The binder covered an exposed strand of the target, a DUF306 domain-containing protein from Pseudomonadota, together with the loops at either end, the neighboring strands on one side and a helix on the other. All structures and outcomes described here were computed, and none was confirmed by experiment.

Target sequence: MNMRTMLAAAGAALLAGCAAQGPTPARAIDDGLADSSWRLKEIQSMSDEQGTTRPEPDRSYTLRFGADGRAAFQLDCNRGMASYTATPSEPGRGGLAFGNLGMTRAMCPPGSLDTRIARDMAWVRSYRVQGGQMSMSLMADGGIYIWTREQAPPR

Starting minibinder, 74 residues: MKRRKHLKFIYNGNEYHFFVFDDGDGTVYLYNEDDPDEYFVVFFNDDDPDDEEFFFEMLKDFYGDDDVEYEIVD

Computed backbone of the complex, before any changes:
């Protein structure tokens, strides 16, 4: 084995340096998502029968993207987490995919969107950040999620 | 189909035991065997309903943090 095996001792630091030695900044397109927080504004169905769904005013549906590749969800009375991968083709726009989504299971009031949102995240394929809004497009014309930016708490 | 597992999760020196049930439709349930009011659900995006690393990361996130160990127990 070569240089990779010797990283046992200095691996994290040197490999981080080696990773930085790799591709030029062109691969470091700002995805516009890391360390950002969003509140659901509406779900636009492409089905003629469903139309647009908006959350009730007293229910909270939020999404935070961590710089560590983790997404954190508030889904009405439940919390969710998933990994995410953004592959921007330009700043704030490109491919977006969530991994498996784990969720708490409190019984939310009737009419909650918690399960619908959680299931739909598996079908997200692209995103676009535009001003104070982010859109997510679902595969196969499954719909569009529109989010509005929230001020992230200081960390 | 019968996809049942037991997951032992150790956090802050406490053992947590979860019964893992895969319903066969892309949903997996983790029931806390020591607290009947607590369970979690995982909606799988891929075809790996046995992603134990994800279960660990999820439980770690929901229970808190750094000195966490886990073990899969069948």
């Amino acid at each position: 084995m070569n240089m990779r095996t010797m990283l046992a001792a200095a691996g994290a630091a040197l490999l981080a340096g080696c990773a930085a030695q790799g591709p030029t900044p062109a691969r470091a397109i700002d995805d516009g998502l890391a360390d950002s927080s969003w509140r659901l504004k509406e779900i636009q169905s492409m089905s003629d029968e469903q139309g647009t769904t908006r959350p009730e005013p007293d229910r909270s549906y939020t999404l935070r993207f961590g710089a560590d590749g983790r997404a954190a969800f508030q889904l009405d009375c439940n919390r969710g987490m998933a990994s995410y991968t953004a592959t921007p083709s330009e700043p704030g726009r490109g491919g977006l995919a969530f991994g498996n989504l784990g969720m708490t299971r409190a019984m939310c009031p009737p009419g909650s969107l918690d399960t619908r949102i959680a299931r739909d995240m598996a079908w997200v394929r692209s995103y676009r950040v535009q001003g104070g809004q982010m859109s997510m497009s679902l595969m196969a014309d499954g719909g569009i999620y529109i989010w509005t930016r929230e001020q992230a708490p200081p960390r | 189909m019968k996809r049942r597992k037991h997951l032992k999760f150790i956090y802050n020196g406490n053992e947590y035991h979860f019964f893992v049930f895969d319903d066969g439709d892309g949903t997996v349930y983790l029931y806390n065997e020591d607290d009947p009011d607590e369970y979690f659900v995982v909606f799988f995006n891929d075809d790996d309903p046995d992603d134990e690393e994800f279960f660990f990361e999820m439980l770690k996130d929901f229970y808190g943090d750094d000195d966490v160990e886990y073990e899969i127990v069948d």

The binder's fourth strand paired with that target strand, V41 and F43 making backbone hydrogen bonds to the target's M103 and L101. Its helix presented F54, M58 and F62 to the sheet around the target's M81 and G102, while its E57 formed a salt bridge with the target's R70. Each candidate carried one or more swaps in the binder and was compared with the reference, the best design up to that point.

The first candidate, F40→Q, scored below the starting design. F40, on the pairing strand, had rested against the target's T104, and with glutamine there the binder could not be placed reliably. A flexible, polar amide was probably a poor substitute for a ring that could cover the threonine's methyl group.

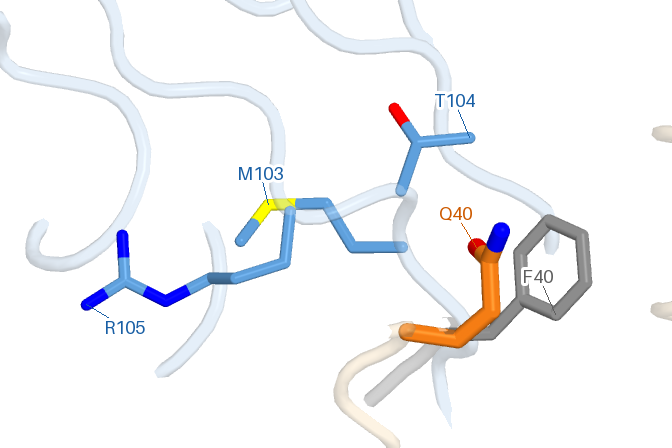
F40→Q beside target M103, T104 and R105, with the old side chain gray, the new one orange and target residues blue. Only one of the repeated predictions is pictured each time, with dashes for its possible hydrogen bonds; the description keeps to bonds found in a majority of the models.

With N45→A, predicted affinity rose. In the loop after the pairing strand, asparagine had hydrogen-bonded to the target's F98 backbone and, through its own backbone, to N100. Alanine lost both bonds here but still touched the target's G99 and A122. A methyl group may have fitted between these small residues without the cost of stripping water from an amide. This candidate became the reference.

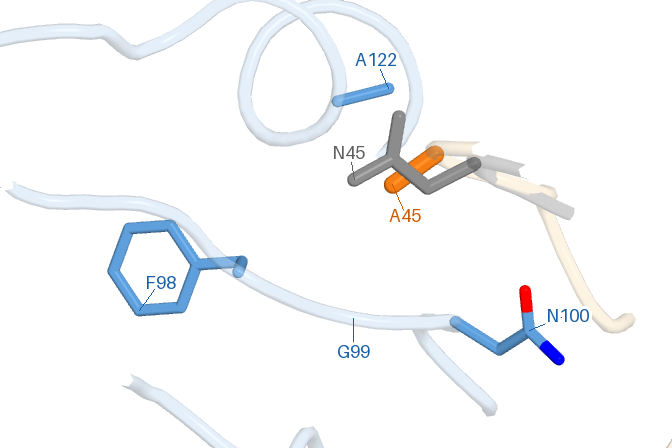
N45→A with target F98, G99, N100 and A122.

F62→L was predicted to bind worse. From the binder's helix, the phenylalanine had spanned two target strands, covering R79 to M81 and G102 to T104. Leucine gained a backbone hydrogen bond to R79 but lay against only R79 and G80. Glycines leave shallow, open patches on a sheet, and a flat ring seemed better able to cover them.

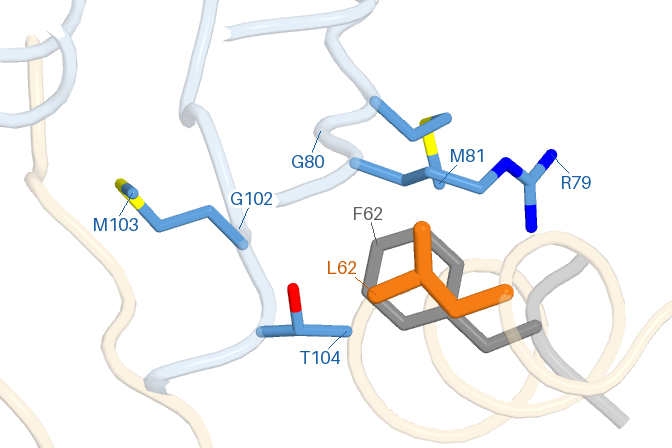
F62→L over target R79 to M81 and G102 to T104.

The next candidate combined D46→N, D66→E and V73→L, and the modelled interface improved. All were in binder loops. Position 46 only grazed the target's N100 before and after, and the other two made no lasting contact. The contacts did not explain the gain, and no single swap could be credited, but all three were carried forward.

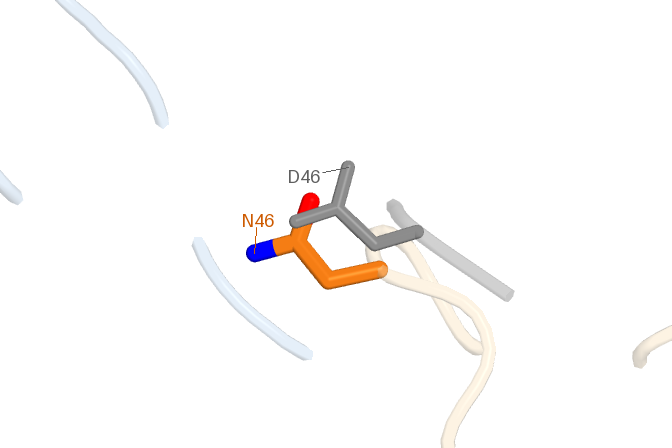
D46→N, with no target residue near enough to be drawn.

Predicted affinity decreased with F43→I. The ring had reached from the pairing strand to the target's M103 and to A118 and R119 on its helix. Isoleucine preserved the backbone bond to L101, but its side chain touched only A118. Although it suits a strand, it was apparently too short to fill the space between the target's sheet and helix.

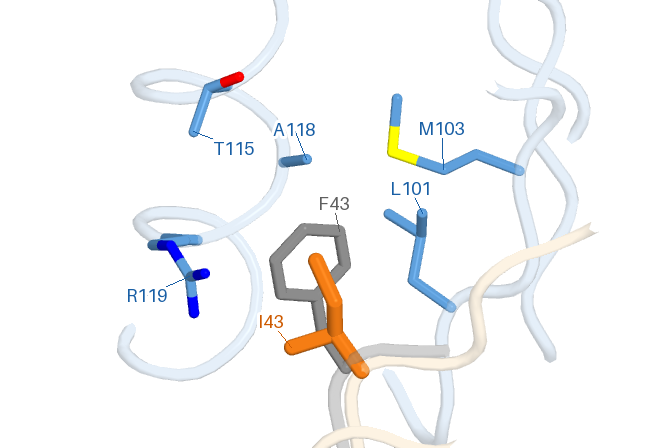
F43→I among target L101, M103, T115, A118 and R119.

Together, T27→L, F54→E and F62→L scored far below the reference, and no reliable binding mode emerged. T27, on the binder's third strand, had scarcely reached the target's R119, whereas F54 had covered M81 and N100 to G102. Glutamate put a charge where a ring had met a largely nonpolar surface, which plausibly compounded the loss already seen with leucine at 62.

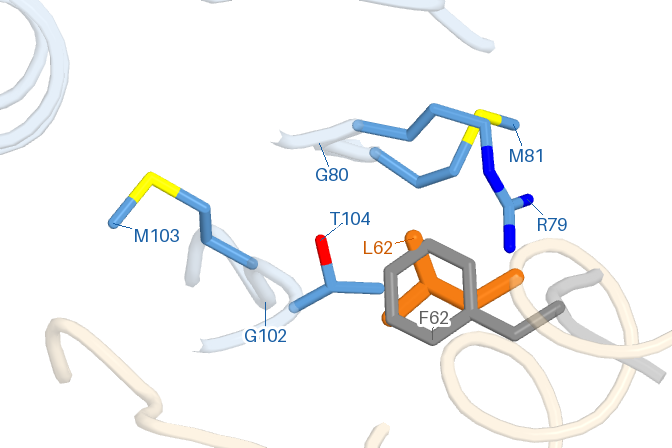
F62→L with target R79 to M81 and G102 to T104.

For Y39→L, A45→V and E57→R, the modelled interface deteriorated sharply, and the binder shifted. Leucine retained the tyrosine's backbone bond and contact with the target's R105. In this reference, A45 touched the target's G99 and again had a backbone bond to N100; valine lost both and met A122 instead. Arginine at 57 replaced the salt bridge with a like charge beside the target's R70. Repulsion there and crowding at 45 were both reasonable suspects.

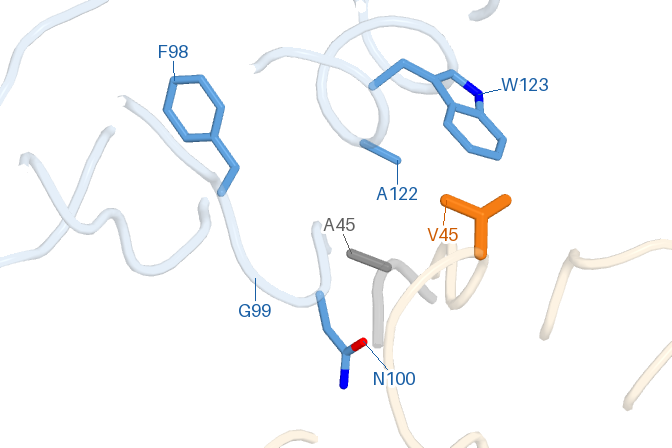
A45→V with target F98, G99, N100, A122 and W123.

F40→V brought a large fall in predicted affinity. Valine no longer met the target's T104 and merely brushed M103 and R105. The binder's V42 gained contact with the target's N100, but F44 lost its own, and M58 came away from the target's M81. These wider changes suggested that the ring at 40 helped seat the whole binder.

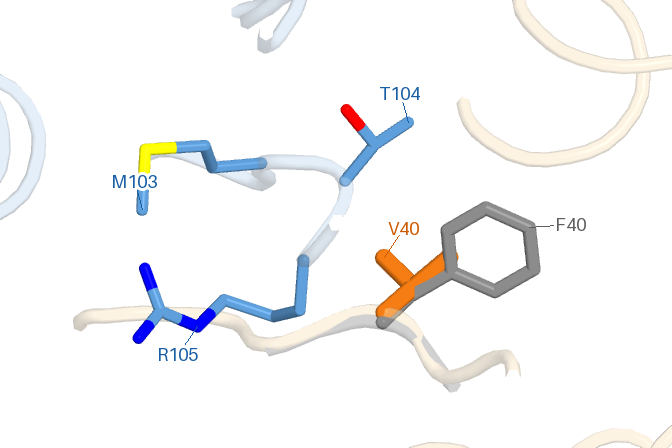
F40→V beside target M103, T104 and R105.

A candidate with Y39→R, V41→L and A45→S scored level with the reference, which stayed in place. Arginine kept the backbone bond and contact with the target's R105, despite their matching charges. Leucine maintained the backbone bond to the target's M103 and still touched R105, but lost the snug contact with M103. Serine reproduced alanine's contacts with G99 and N100. The strand pairing survived, although opposing small effects could have been hidden.

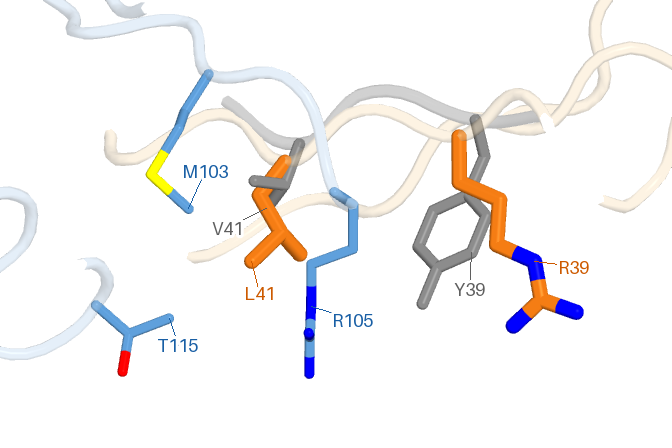
V41→L and Y39→R with target M103, R105 and T115.

V42→N, F43→Q and E57→N were together predicted to bind much worse, leaving the binder's position uncertain. V42 had only skimmed the target's N100 to G102, but asparagine is less inclined to form a strand. Glutamine removed the ring that lay against the target's M103 and helix, and a neutral residue at 57 could not form the salt bridge to R70. Any of these could have contributed.

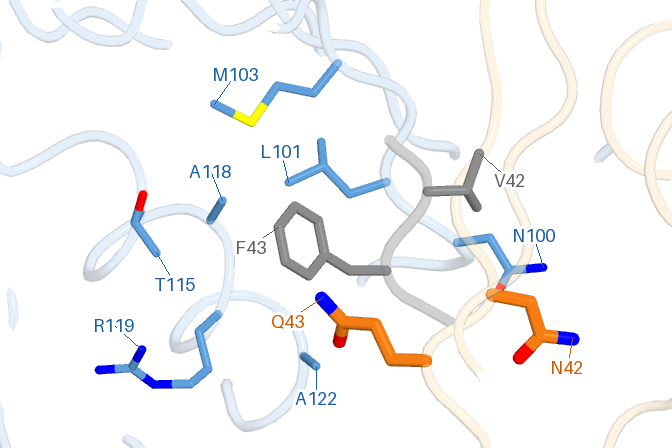
F43→Q and V42→N with target N100, L101, M103, T115, A118, R119 and A122.

Predicted affinity fell steeply with A45→S, N46→Q and F62→D, and there was no dependable model of the complex. Serine at 45 had been tolerated in another combination, and N46 had hardly touched the target's N100. Suspicion therefore fell mainly on the aspartate, which was short, charged and ill suited to the patch that F62 had covered, even with the target's R79 nearby.

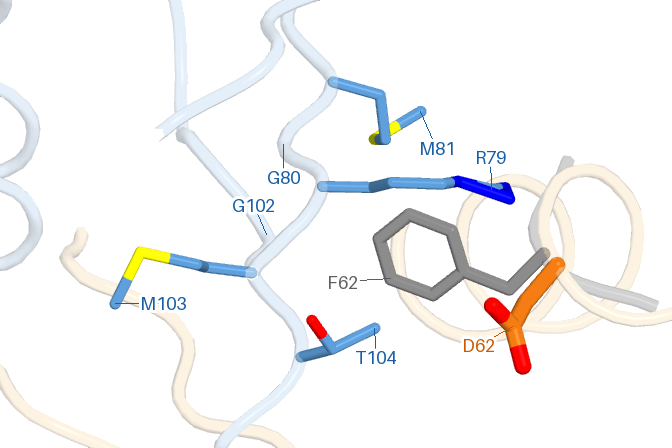
F62→D, with the variant laid onto the earlier design's pose, beside target R79 to M81 and G102 to T104.

The combination of V41→F, V42→M and D51→G scored far below the reference and gave no trustworthy placement. V41 had fitted against the target's M103 and R105, where a ring may have been too bulky to let the backbones pair. V42 and the loop residue D51 had made only glancing contacts near the target's N100, though replacing them might have loosened the binder's own structure.

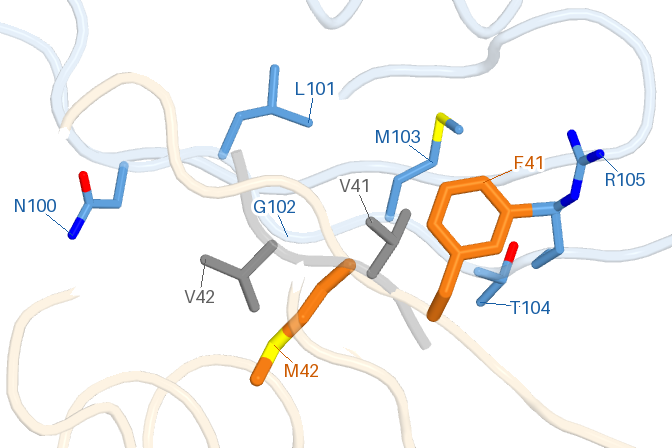
V41→F and V42→M along target N100 to R105.

With F40→I, the modelled interface deteriorated markedly. Isoleucine still touched the target's T104, yet the binder's V41 lost its side-chain contact with M103 and F54 lost G102. Simply reaching the threonine with something hydrophobic was not enough. Taken with glutamine and valine, this pointed to a need for the ring's size and flat shape.

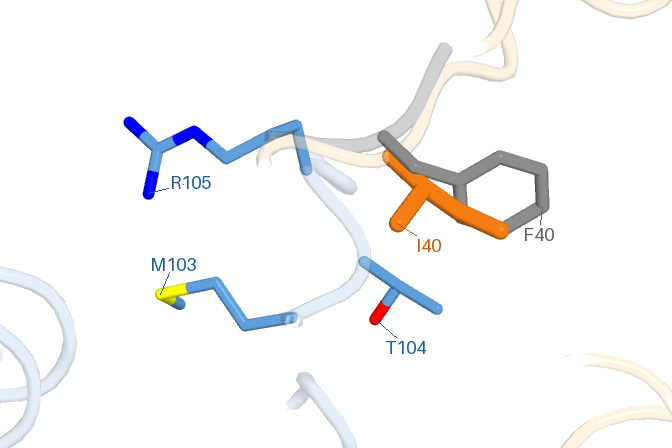
F40→I beside target M103, T104 and R105.

Y39→F, D51→H and E57→V produced a large decrease in predicted affinity. Phenylalanine met the target's R105 as tyrosine had, while histidine gave up the faint contact with N100. Valine, which is also a poor helix former, lost the salt bridge and only brushed the target's R70 and M81. The binder's D61 paired with R70 instead, without rescuing the candidate. The swap at 57 looked the likeliest cause but was not isolated.

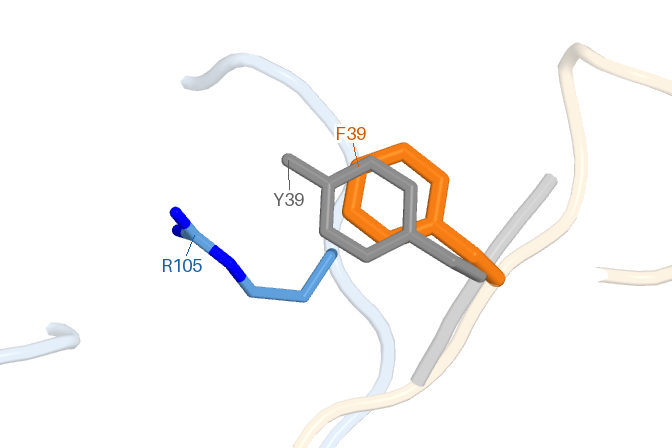
Y39→F beside target R105.

F21→Y left predicted affinity essentially unchanged and was not kept. Neither residue at this position on the binder's second strand made sustained contact with the target, so the added hydroxyl had no evident partner there.

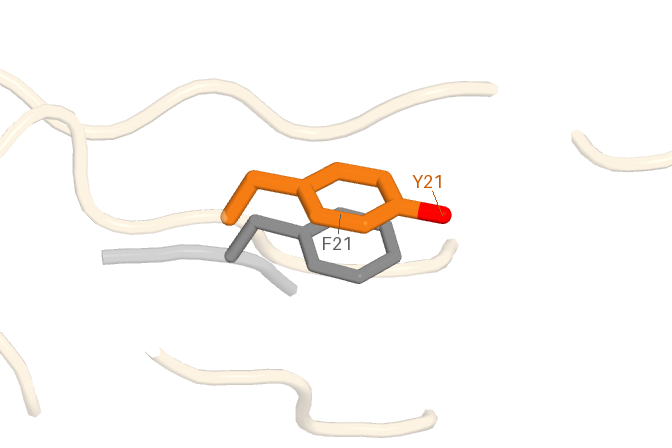
F21→Y, with no target residue near enough to be drawn.

Y39→A was predicted to bind better. Alanine kept the backbone hydrogen bond and contact with the target's R105, and Y29, on the binder's third strand, now lay against that arginine too. Trimming the side chain may have made room for this arrangement. The backbone bond had persisted with every residue tried at 39, so it did not need a ring. This candidate became the reference.

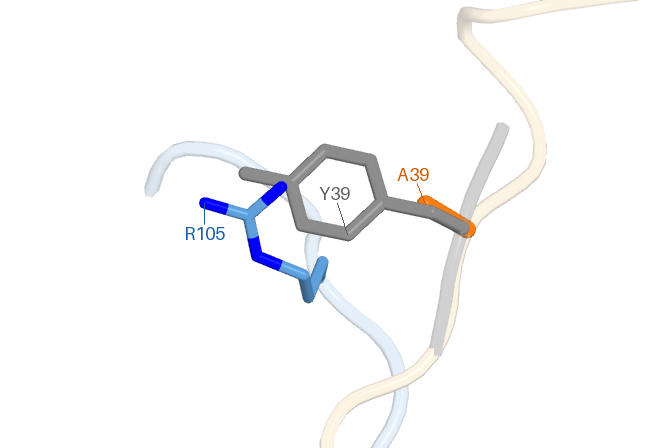
Y39→A beside target R105.

E38→D scored about the same as the reference and was set aside. It shortened an acidic side chain on the pairing strand while preserving its charge, and neither version engaged the target consistently.

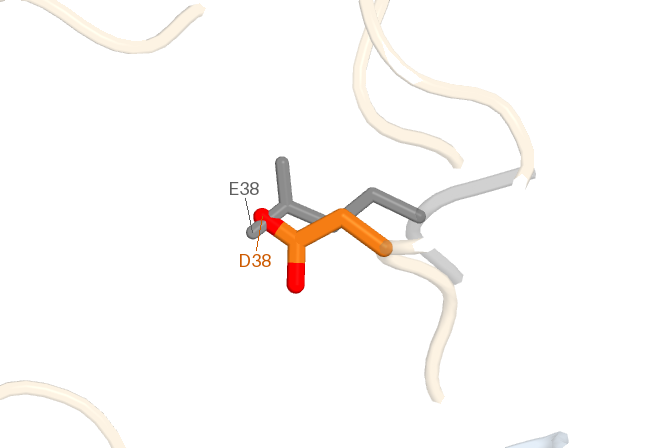
E38→D, with no target residue near enough to be drawn.

With F40→V, F54→E and F62→L, predicted affinity fell drastically, and the binder found no convincing position. The candidate gave up the rings that had covered the target's T104 and the sheet around M81 and G102. The swaps at 40 and 62 had each been unfavorable alone, so the glutamate's share remained unknown.

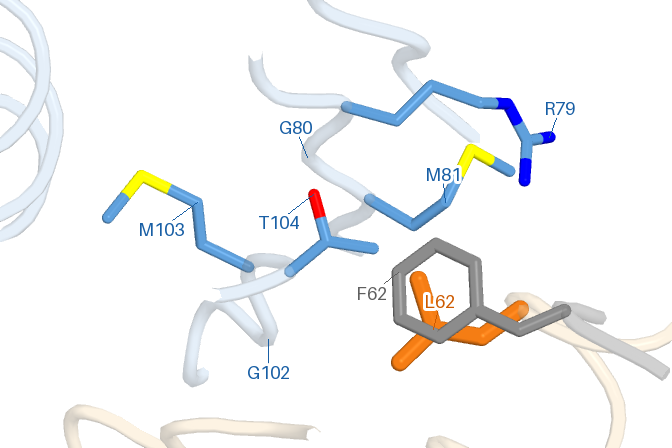
F62→L against target R79 to M81 and G102 to T104.

The best design overall was thus the Y39→A candidate, which also carried N45→A, D46→N, D66→E and V73→L. It scored far above the starting design, with a confidently modelled interface.

Final sequence: MKRRKHLKFIYNGNEYHFFVFDDGDGTVYLYNEDDPDEAFVVFFANDDPDDEEFFFEMLKDFYGDEDVEYEILD

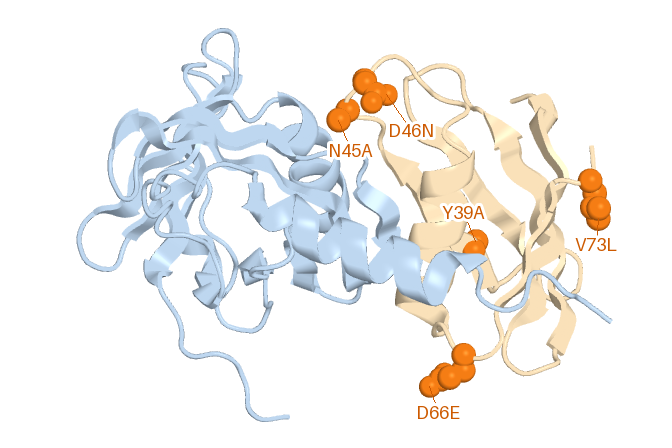
The whole final complex, with the target pale blue, the binder pale orange and side chains that differ from the start as orange spheres.

For this target, the predictions favored a binder strand paired through the backbones of positions 39, 41 and 43 with the target's R105, M103 and L101, supported by aromatic side chains. Single swaps made the case for phenylalanine at 40 against the target's T104, at 43 between its M103 and helix, and at 62 across its G80 and G102. F54 and M58 completed the nonpolar cover of the target's M81, though F54 was changed only in combinations and M58 never.

At the ends of the strand, the predictions favored alanine, at 45 beside the target's G99 and A122 and at 39, where the binder's Y29 and Y31 also engaged R105 in the final model. Acidic side chains at 57 and 61 suited the target's R70, and D51 hydrogen-bonded to its N100. The predictions argued against replacing the rings at 40, 43 and 62 with aliphatic or polar residues and, less firmly because these swaps came in groups, against a charge at 54, a ring at 41 or the loss of the acid at 57.